The target was an Inhibitor I9 domain-containing protein from Bacteroidales: MDKISFELQREMNSRPFGEFDVIITLMEGVNADSLNLKSYRVLMSNILAARLTAKEVQALAQNEGVEAIEPDAQVGIL

The starting antibody Fv, numbered sequentially along each chain, was: VH: QVQLVQSGAEVKKPGASVKVSCKASGYAISSAAMNWVRQAPGQGLEWMGEILRYRGTTYYDEKFQGRVTMTRDTSISTAYMELSRLRSDDTAVYYCARPNLKNPWGLEYWGQGTTVTVSS VL: DIQMTQSPSFLSASVGDRVTITCRASQSIQDWLAWYQQKPEKAPKRLIYKASSLQSGVPSRFSGSGSGTEFTLTISSLQPEDFATYYCQQVFTRYSTFGQGTKLEIK

Computed backbone of the complex, before any changes:
């Protein structure tokens, strides 16, 4: 399984021309500005929220600074 | 050891509703999607829908849209499927099932099934 | 919706035979397909995931192949316990669908 979560990939398969609210986890020490995103919100030091197209998600998954891309969902109880 | 244990058989009349429960153990119920699949007597498997992990977004097959509701109660580790305005062709065995998160292509864990009979 | 069509609907074969069941998708699903075995009055059991990956504990006589729109399940040497109905399922989209099933009877 690649950086794109199973659930996000199924959403993208269903709506290939849609936009998706995602959570992006960065590798340690990576600067968010290096990702060339149009806009994003910083949720934590290495966690971003953004709204992306399927093409943008796929391109982001190729970036070495990105660890994971998931649907923007409420965090489960730990 | 994931286990899914479903509620018992039900007999209903046309126009009524049924709510089937699926009690989960061996994992936190909100940490994996729960799927519902039914099988009419002598017929194939029919995917009804799912409730996704964590925030509980639901997706229902078009055939059931407007008649089915899938929910869960994390405090008692139980998922529910409610089907309203029952018809005789809703007679089936209803299964809850979930994927294995390590190999999520399909459904690895299944409940034992709940028989719902709709007859006048 | 992606339609999944299985063939044949019924199959009768002898112990030791090589059996092939096919599943066709109405559009590409890549390799996002699972195969199930179901015995009477039992819940389905996943045999194969991701088109060709064998579920742990499933005998090696079972194998799966295919991608895109055409998929096969093969039983290399049929055993008496393989009497069952077999289903494919696409999991490519959020609105999953099953094939209509193939009932395998032992002669």
């Amino acid at each position: 399984m690649d950086k794109i979560s199973f659930e996000l990939q199924r959403e993208m398969n269903s709506r290939p021309f849609g936009e998706f609210d995602v959570i992006i986890t960065l590798m340690e020490g990576v600067n968010a500005d290096s990702l060339n995103l149009k806009s994003y919100r910083v949720l934590m030091s290495n966690i971003l929220a953004a709204r992306l197209t399927a093409k943008e998600v796929q391109a982001l998954a190729q970036n070495e600074g990105v660890e994971a891309i998931e649907p923007d969902a409420q965090v489960g109880i730990l | 050891q994931v286990q899914l244990v479903q509620s018992g058989a039900e007999v209903k009349k046309p126009g009524a509703s049924v709510k089937v429960s699926c009690k989960a153990s061996g994992y936190a119920i909100s940490s994996a999607a729960m799927n519902w699949v039914r099988q009419a007597p002598g017929q194939g498997l029919e995917w009804m829908g799912e409730i996704l992990r964590y925030r509980g977004t639901t997706y229902y097959d078009e055939k059931f849209q407007g008649r089915v509701t899938m929910t869960r109660d994390t405090s008692i580790s139980t998922a529910y499927m409610e089907l309203s305005r029952l018809r005789s062709d809703d007679t089936a065995v209803y299964y809850c099932a979930r994927p294995n998160l390590k190999n999520p292509w399909g459904l690895e864990y299944w409940g034992q099934g709940t028989t719902v009979t709709v007859s006048s | 919706d992606i339609q999944m069509t299985q063939s044949p609907s019924f199959l009768s074969a002898s112990v030791g035979d090589r059996v092939t069941i096919t599943c066709r998708a109405s559009q590409s699903i890549q390799d996002w397909l699972a195969w199930y075995q179901q015995k009477p009055e039992k819940a389905p059991k996943r045999l194969i995931y991701k088109a060709s990956s064998l579920q742990s504990g499933v005998p090696s006589r079972f194998s799966g192949s295919g991608s895109g729109t055409e998929f096969t399940l093969t039983i290399s040497s049929l055993q008496p316990e393989d009497f069952a109905t077999y289903y494919c399922q696409q999991v490519f989209t959020r609105y999953s669908t099953f094939g209509q099933g193939t009932k395998l009877e032992i002669k």

All structures and binding effects described here were computed, not measured.

The first candidate combined heavy-chain P104Y with light-chain V91I. Pro104 had rested against target Phe6, and Val91 had made a backbone hydrogen bond with target Arg10. Predicted affinity fell sharply. The antibody could not be placed reliably on the target, so there were no new contacts to interpret, although either larger side chain may have crowded the interface. The starting design remained the current lead.

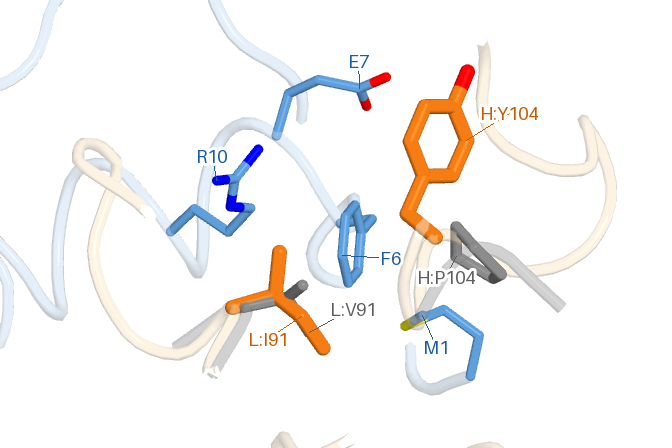
Heavy-chain P104Y and light-chain V91I are overlaid on the earlier pose near target Phe6 and Arg10, with old side chains gray, new ones orange and target residues blue. These views use one predicted model apiece and draw its polar contacts as dashes; the text counts only contacts that most of the models share.

The second candidate carried heavy-chain Y54D and light-chain S96K. Tyr54 had no stable contact, and Ser96 only grazed target Arg10. The pair was predicted to be harmless but offered no gain and was not kept. Lys96 lay against Arg10, bringing positive charges together, and light-chain Val91 and Thr93 lost their backbone hydrogen bonds to that arginine. The added packing may have offset these costs.

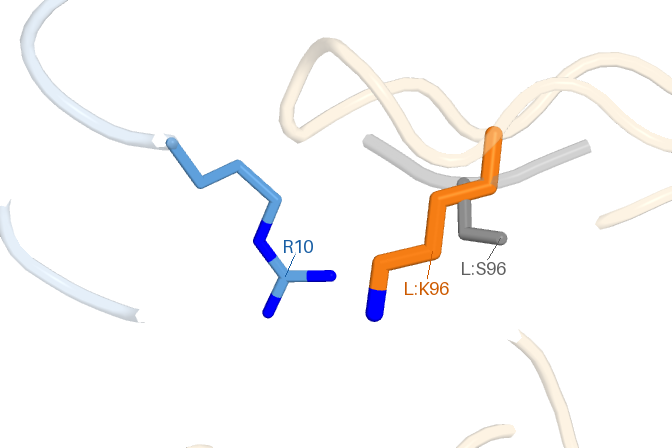
Light-chain S96K is shown beside target Arg10.

Heavy-chain E50S and light-chain R94V came next. Glu50 had formed a salt bridge with target Arg10, while Arg94 had formed one with target Glu11 and also contacted target Ser14. Predicted affinity rose, and this candidate became the current lead. Ser50 made no lasting contact, but Val94 packed against Arg10 and Glu11 and kept the backbone hydrogen bond to Ser14, which light-chain Thr93 now also touched. Exposed salt bridges often barely repay the cost of shedding water, so compact packing may have been worth more here. Neither edit was tested alone.

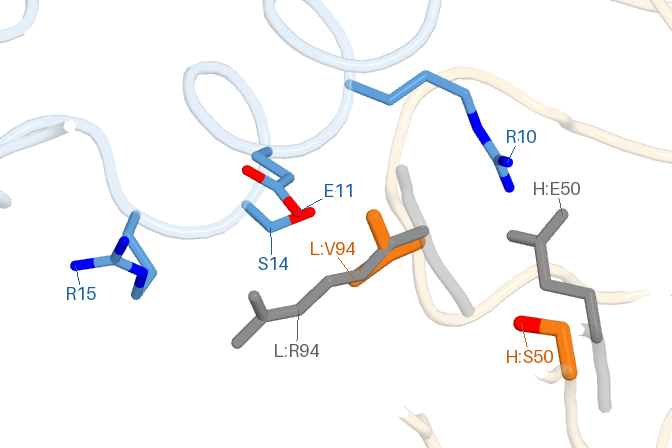
Light-chain R94V and heavy-chain E50S are shown with target Arg10, Glu11 and Ser14.

The fourth candidate paired heavy-chain P104L with light-chain W32F. Both original residues touched target Phe6, and Trp32 also reached target Gln9 and Arg10. The result was a poorer predicted binder. Leu104 still met Phe6, and Phe32 retained Phe6 and Gln9 but not Arg10. Heavy-chain Tyr59 also lost its hydrogen bond to target Glu11. Replacing the rigid proline may have loosened CDR-H3, although this comparison could not separate the edits.

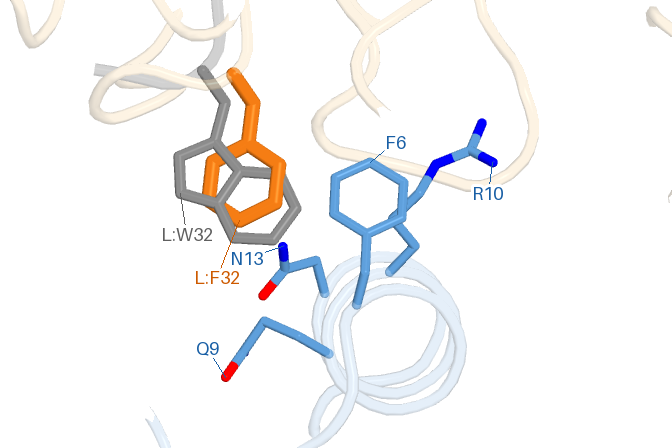
Light-chain W32F is shown among target Phe6, Gln9, Arg10 and Asn13.

In the fifth candidate, heavy-chain R55F accompanied light-chain W32T. Arg55 lay against target Gly76 in the current lead, and Trp32 covered target Phe6, Gln9 and Arg10. These edits were predicted to be very harmful, and no dependable binding arrangement emerged. Threonine probably could not cover the helix as an aromatic ring did, and phenylalanine removed a positive charge near acidic target residues.

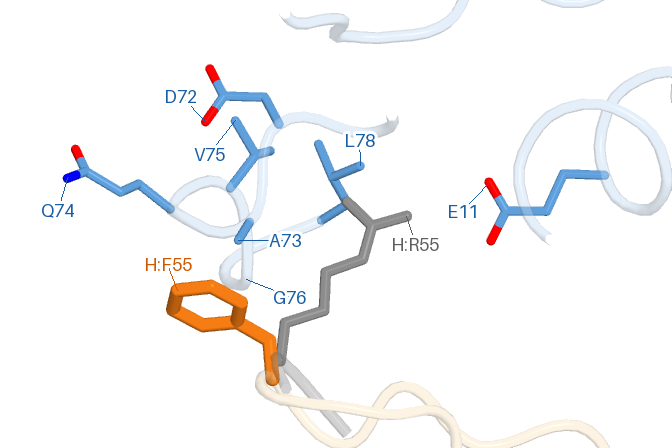
Heavy-chain R55F is superimposed on the earlier pose near target Glu11, Asp72 and Gly76.

Heavy-chain L52N and light-chain F92G altered residues that packed against target Glu11 and Asn13, respectively. Predicted affinity fell. Asn52 only brushed Glu11, and Gly92 preserved the backbone hydrogen bond to Asn13 without the packing. Heavy-chain Tyr54 gained contact with target Glu7 and Pro71, while heavy-chain Arg53 stopped packing against Glu7. Exchanging a ring for flexible glycine plausibly cost both contact area and loop stability.

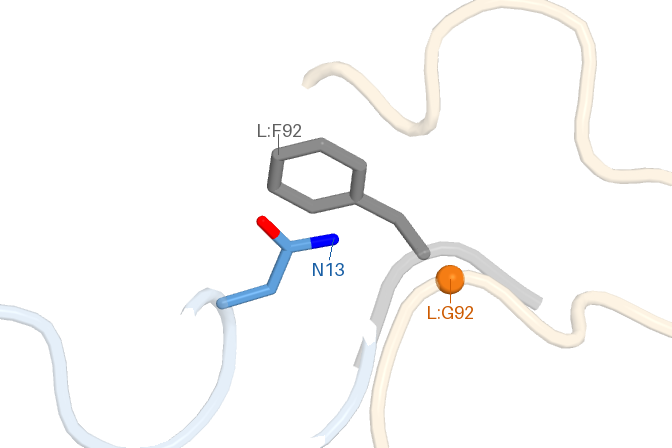
Light-chain F92G is shown next to target Asn13.

The seventh candidate introduced heavy-chain A32S and T57I, both at positions without persistent target contact. Predicted affinity was essentially unchanged, and the current lead was retained. Neither new side chain engaged the target, which probably explained why an added hydroxyl and a larger hydrophobic group mattered so little.

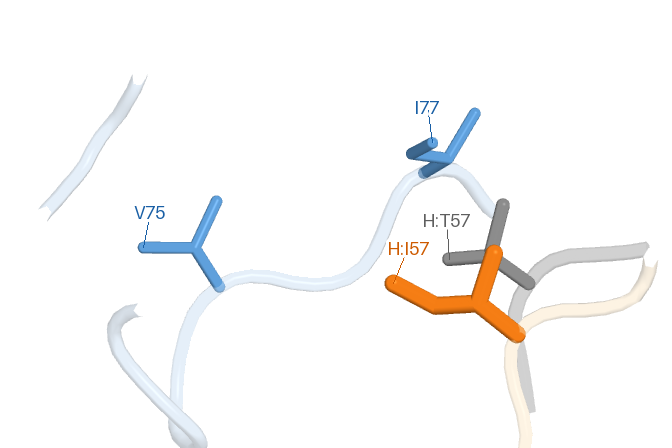
Heavy-chain T57I is shown with target Val75 and Ile77.

The eighth candidate joined heavy-chain R55Y to light-chain W32I, replacing the arginine beside target Gly76 and the tryptophan over target Phe6, Gln9 and Arg10. It was a much poorer predicted binder, with no trustworthy placement on the target. As in the fifth candidate, a positive charge and the aromatic cover of the helix had been removed together, and either loss could have been responsible.

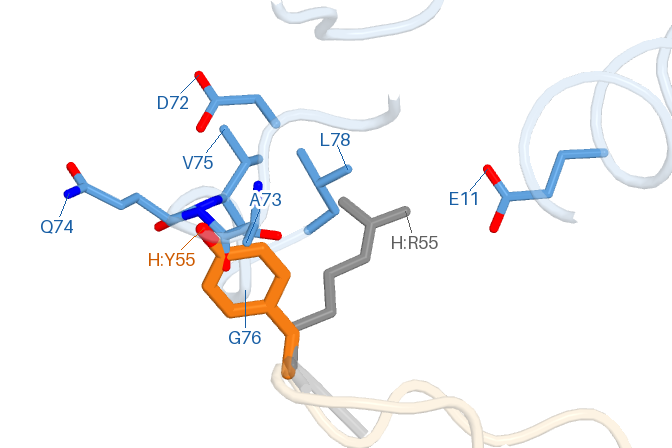
Heavy-chain R55Y is overlaid on the earlier pose near target Glu11, Asp72 and Gly76.

Light-chain W32Y and F92W were then combined. Trp32 had contacted target Phe6, Gln9 and Arg10, and Phe92 had contacted target Asn13. The edits were predicted to be harmless, though they were not carried forward. Tyr32 touched only Phe6, which light-chain Val91 now also reached, and Trp92 maintained both the packing and the backbone hydrogen bond at Asn13. Both positions therefore appeared to accept a different aromatic ring.

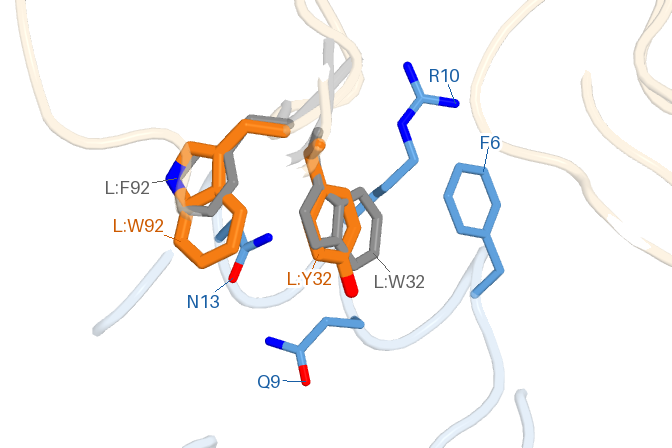
Light-chain W32Y and F92W are shown along target Phe6, Gln9, Arg10 and Asn13.

The tenth candidate carried heavy-chain L52A and light-chain Q55E. Leu52 had leaned on target Glu11, whereas Gln55 had no regular partner on the target. The combination was predicted to be helpful and became the current lead. Neither Ala52 nor Glu55 made a stable contact, so the contacts did not explain the gain. One possibility was that a small nonpolar residue let CDR-H2 settle more comfortably beside the helix.

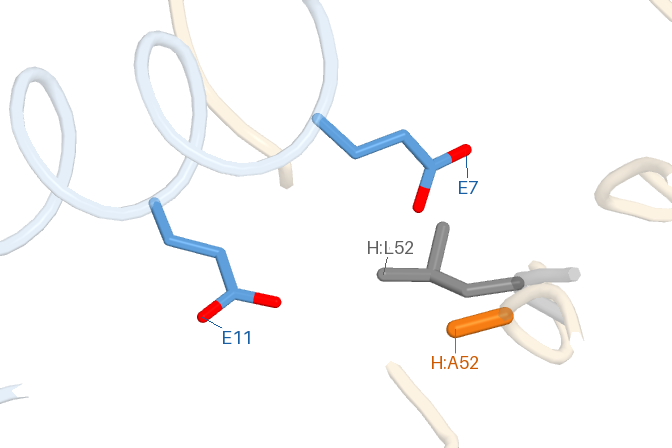
Heavy-chain L52A is shown near target Glu7 and Glu11.

Heavy-chain R55W was next tested with light-chain V94E. Arg55 now only skimmed target Asp21 and Ala73, while Val94 packed against target Arg10 and Glu11 and made a backbone hydrogen bond with target Ser14. Predicted affinity fell steeply, and the complex could not be modelled with confidence. A glutamate at light-chain position 94 may have been repelled by Glu11, and the bulky, neutral tryptophan may have suited the acidic surroundings less well than arginine.

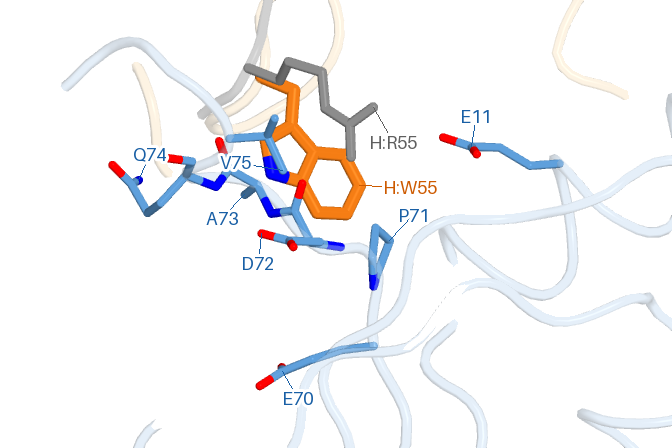
Heavy-chain R55W is superimposed on the earlier pose near target Glu11, Glu70, Asp72 and Ala73.

The twelfth candidate contained heavy-chain R53E and P104Y, at residues that lay against target Glu7 and Phe6, respectively. The pair was predicted to be harmful. Both contacts persisted, but Glu53 put a negative charge close to Glu7. Heavy-chain Arg55 gained a salt bridge to target Glu11, and heavy-chain Tyr54 lost contact with target Ala73. Charge repulsion was a likely contributor, although loss of the proline could also have mattered.

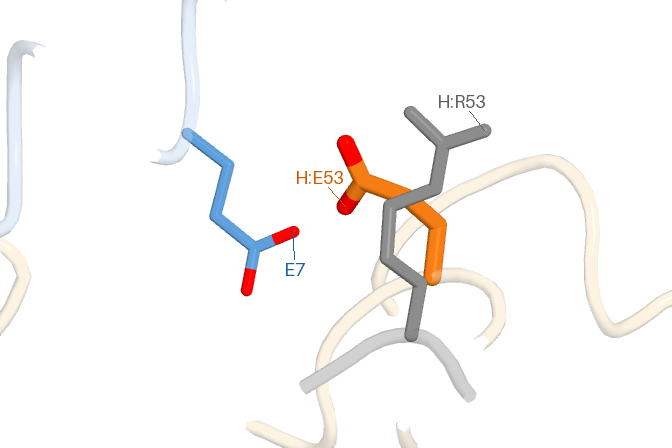
Heavy-chain R53E is shown beside target Glu7.

Heavy-chain W105Y and light-chain V94P followed. Trp105 had rested on target Phe6, and Val94 had engaged target Arg10, Glu11 and Ser14. This candidate was a far poorer predicted binder. Tyr105 and Pro94 kept the same packing partners, and light-chain Thr93 gained contact with target Asn13, but the backbone hydrogen bond to Ser14 disappeared. Proline lacks an amide hydrogen and restricts the backbone, which could account for that loss. The smaller ring of Tyr105 may also have covered Phe6 less fully.

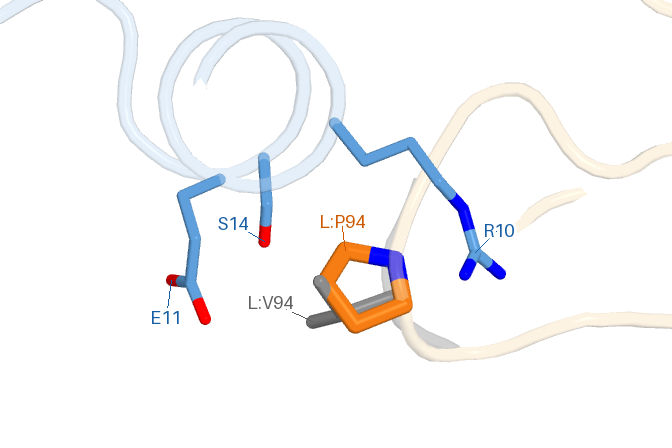
Light-chain V94P is shown with target Arg10, Glu11 and Ser14.

The fourteenth candidate combined heavy-chain G56I with light-chain W32F. Gly56 had no consistent contact, and Trp32 spanned target Phe6, Gln9 and Arg10. Predicted affinity rose, and both edits entered the current lead. Ile56 did not engage the target, and Phe32 kept Phe6 and Gln9. Heavy-chain Arg55 gained a salt bridge to target Glu11 and light-chain Thr93 reached target Asn13, while heavy-chain Tyr54 left target Ala73. Replacing glycine may have steadied the loop bearing Arg55, though neither edit was isolated. The result also suggested that heavy-chain P104L, more than W32F, had burdened the fourth candidate.

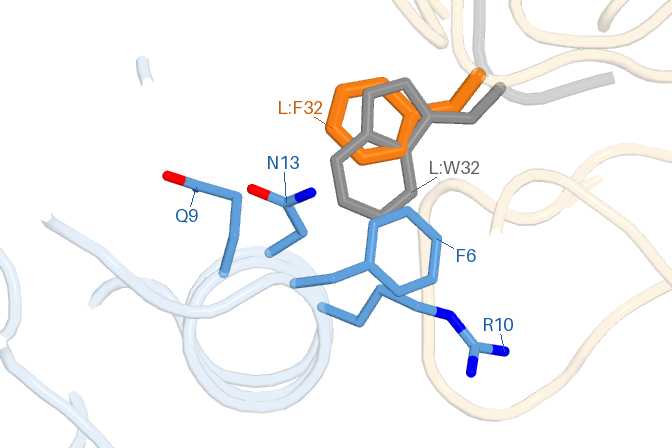
Light-chain W32F is shown facing target Phe6, Gln9, Arg10 and Asn13.

Heavy-chain A32S and L107M changed residues that had no sustained contact with the target. Predicted affinity held about level, and the edits were not adopted. Ser32 and Met107 likewise stayed clear of the interface, consistent with tolerance of conservative changes at these positions.

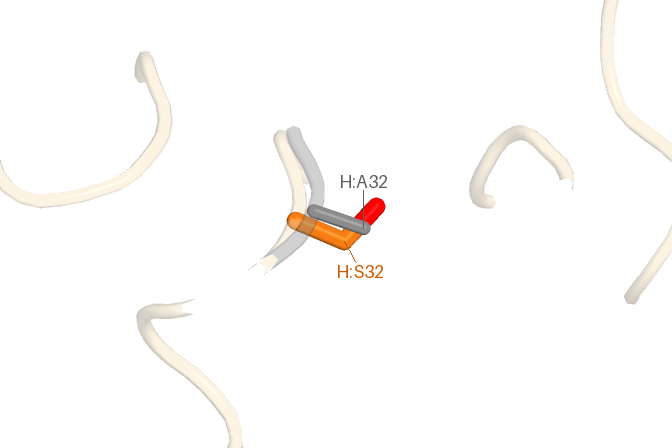
Heavy-chain A32S is shown with no target residue near enough to draw.

The sixteenth candidate carried heavy-chain R55Y and P104V. By this stage Arg55 formed salt bridges with target Glu7 and Glu11 and touched target Ala73, while Pro104 still met target Phe6. The edits were predicted to be strongly harmful. The antibody shifted on the target, with Val104 remaining on Phe6. Tyr55 packed against target Leu8, Glu11, Phe20 and Pro71 and hydrogen-bonded to the backbone of target Asp21, and heavy-chain Tyr54 gained target Glu7, Pro71 and Ala73. This broader contact apparently could not make up for losing the salt bridges, the proline or both.

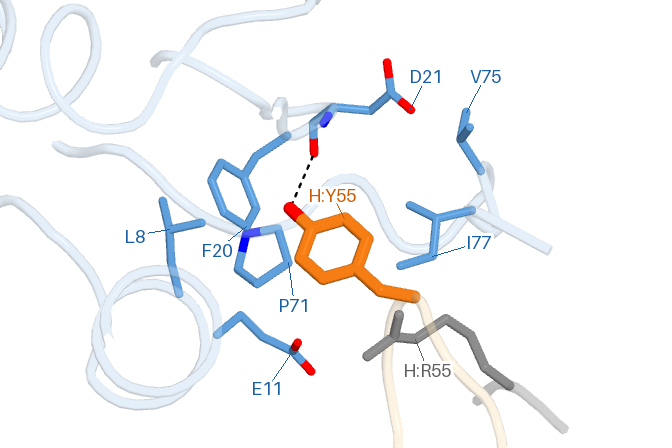
Heavy-chain R55Y is shown near target Leu8, Glu11, Phe20, Asp21 and Pro71, with the earlier binder overlaid on the new pose.

Heavy-chain P104Y and W105K replaced the adjacent CDR-H3 residues that sat against target Phe6. Predicted affinity fell by a wide margin. Both new residues still touched Phe6, while contact with target Ala73 passed from heavy-chain Arg55 to Tyr54. Merely reaching Phe6 thus seemed insufficient, and a flexible, charged lysine was probably a poor substitute for the broad face of tryptophan.

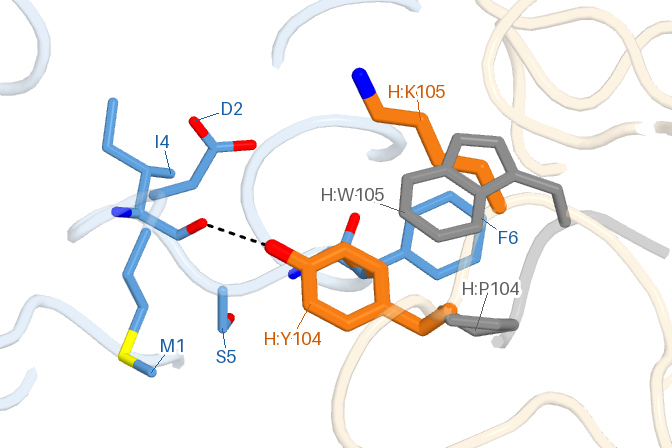
Heavy-chain P104Y and W105K are shown near target Met1, Ile4, Ser5 and Phe6.

The eighteenth candidate paired heavy-chain A32S with A52Y. Ala32 had no stable contact, and Ala52 made only glancing contact with target Glu7. A much poorer predicted binder resulted. The binding pose moved, with Tyr52 pressed against Glu7 and Ser32 just reaching it. Because A32S had appeared in two neutral candidates, the bulk of tyrosine was the more likely cause.

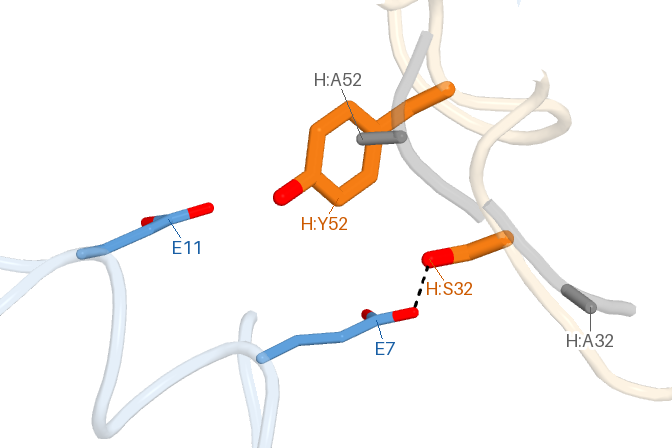
Heavy-chain A52Y and A32S are shown with target Glu7 and Glu11.

The best design overall was the fourteenth candidate, a far better predicted binder than the starting design, with a confidently modelled interface. It carried heavy-chain E50S, L52A and G56I together with light-chain W32F, Q55E and R94V.

Its sequence was: VH: QVQLVQSGAEVKKPGASVKVSCKASGYAISSAAMNWVRQAPGQGLEWMGSIARYRITTYYDEKFQGRVTMTRDTSISTAYMELSRLRSDDTAVYYCARPNLKNPWGLEYWGQGTTVTVSS VL: DIQMTQSPSFLSASVGDRVTITCRASQSIQDFLAWYQQKPEKAPKRLIYKASSLESGVPSRFSGSGSGTEFTLTISSLQPEDFATYYCQQVFTVYSTFGQGTKLEIK

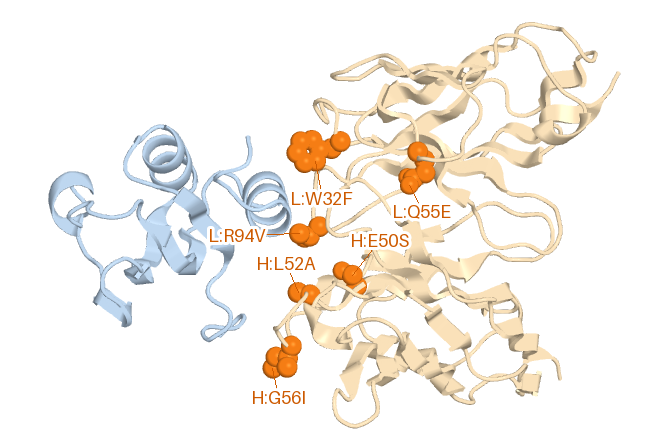
The whole final complex is shown with the target in pale blue, the binder in pale orange and side chains that differ from the start as orange spheres.

Taken together, the predictions favored a binder that gripped the target helix from Phe6 to Ser14, although paired edits left individual preferences as inferences. Target Phe6 was best served by heavy-chain Pro104 and Trp105 with an aromatic residue at light-chain position 32. Light-chain residues 91 to 94 supplied backbone hydrogen bonds to target Arg10, Asn13 and Ser14, supported by an aromatic ring at position 92 and a compact, uncharged valine at position 94. Target Glu7 and Glu11 suited the positive charges of heavy-chain Arg53 and Arg55 and a hydrogen bond from heavy-chain Tyr59, with a small alanine at heavy-chain position 52.

In the heavy chain, the predictions disfavored candidates that replaced Pro104 or Trp105, placed an aromatic ring at position 52 or 55, or put an acid at position 53. In the light chain, they disfavored those with a nonaromatic residue at position 32, glycine at position 92, or glutamate or proline at position 94. Preserving loop shape, aromatic cover of target Phe6 and positive charge beside the target's glutamates appeared to matter more than adding contacts.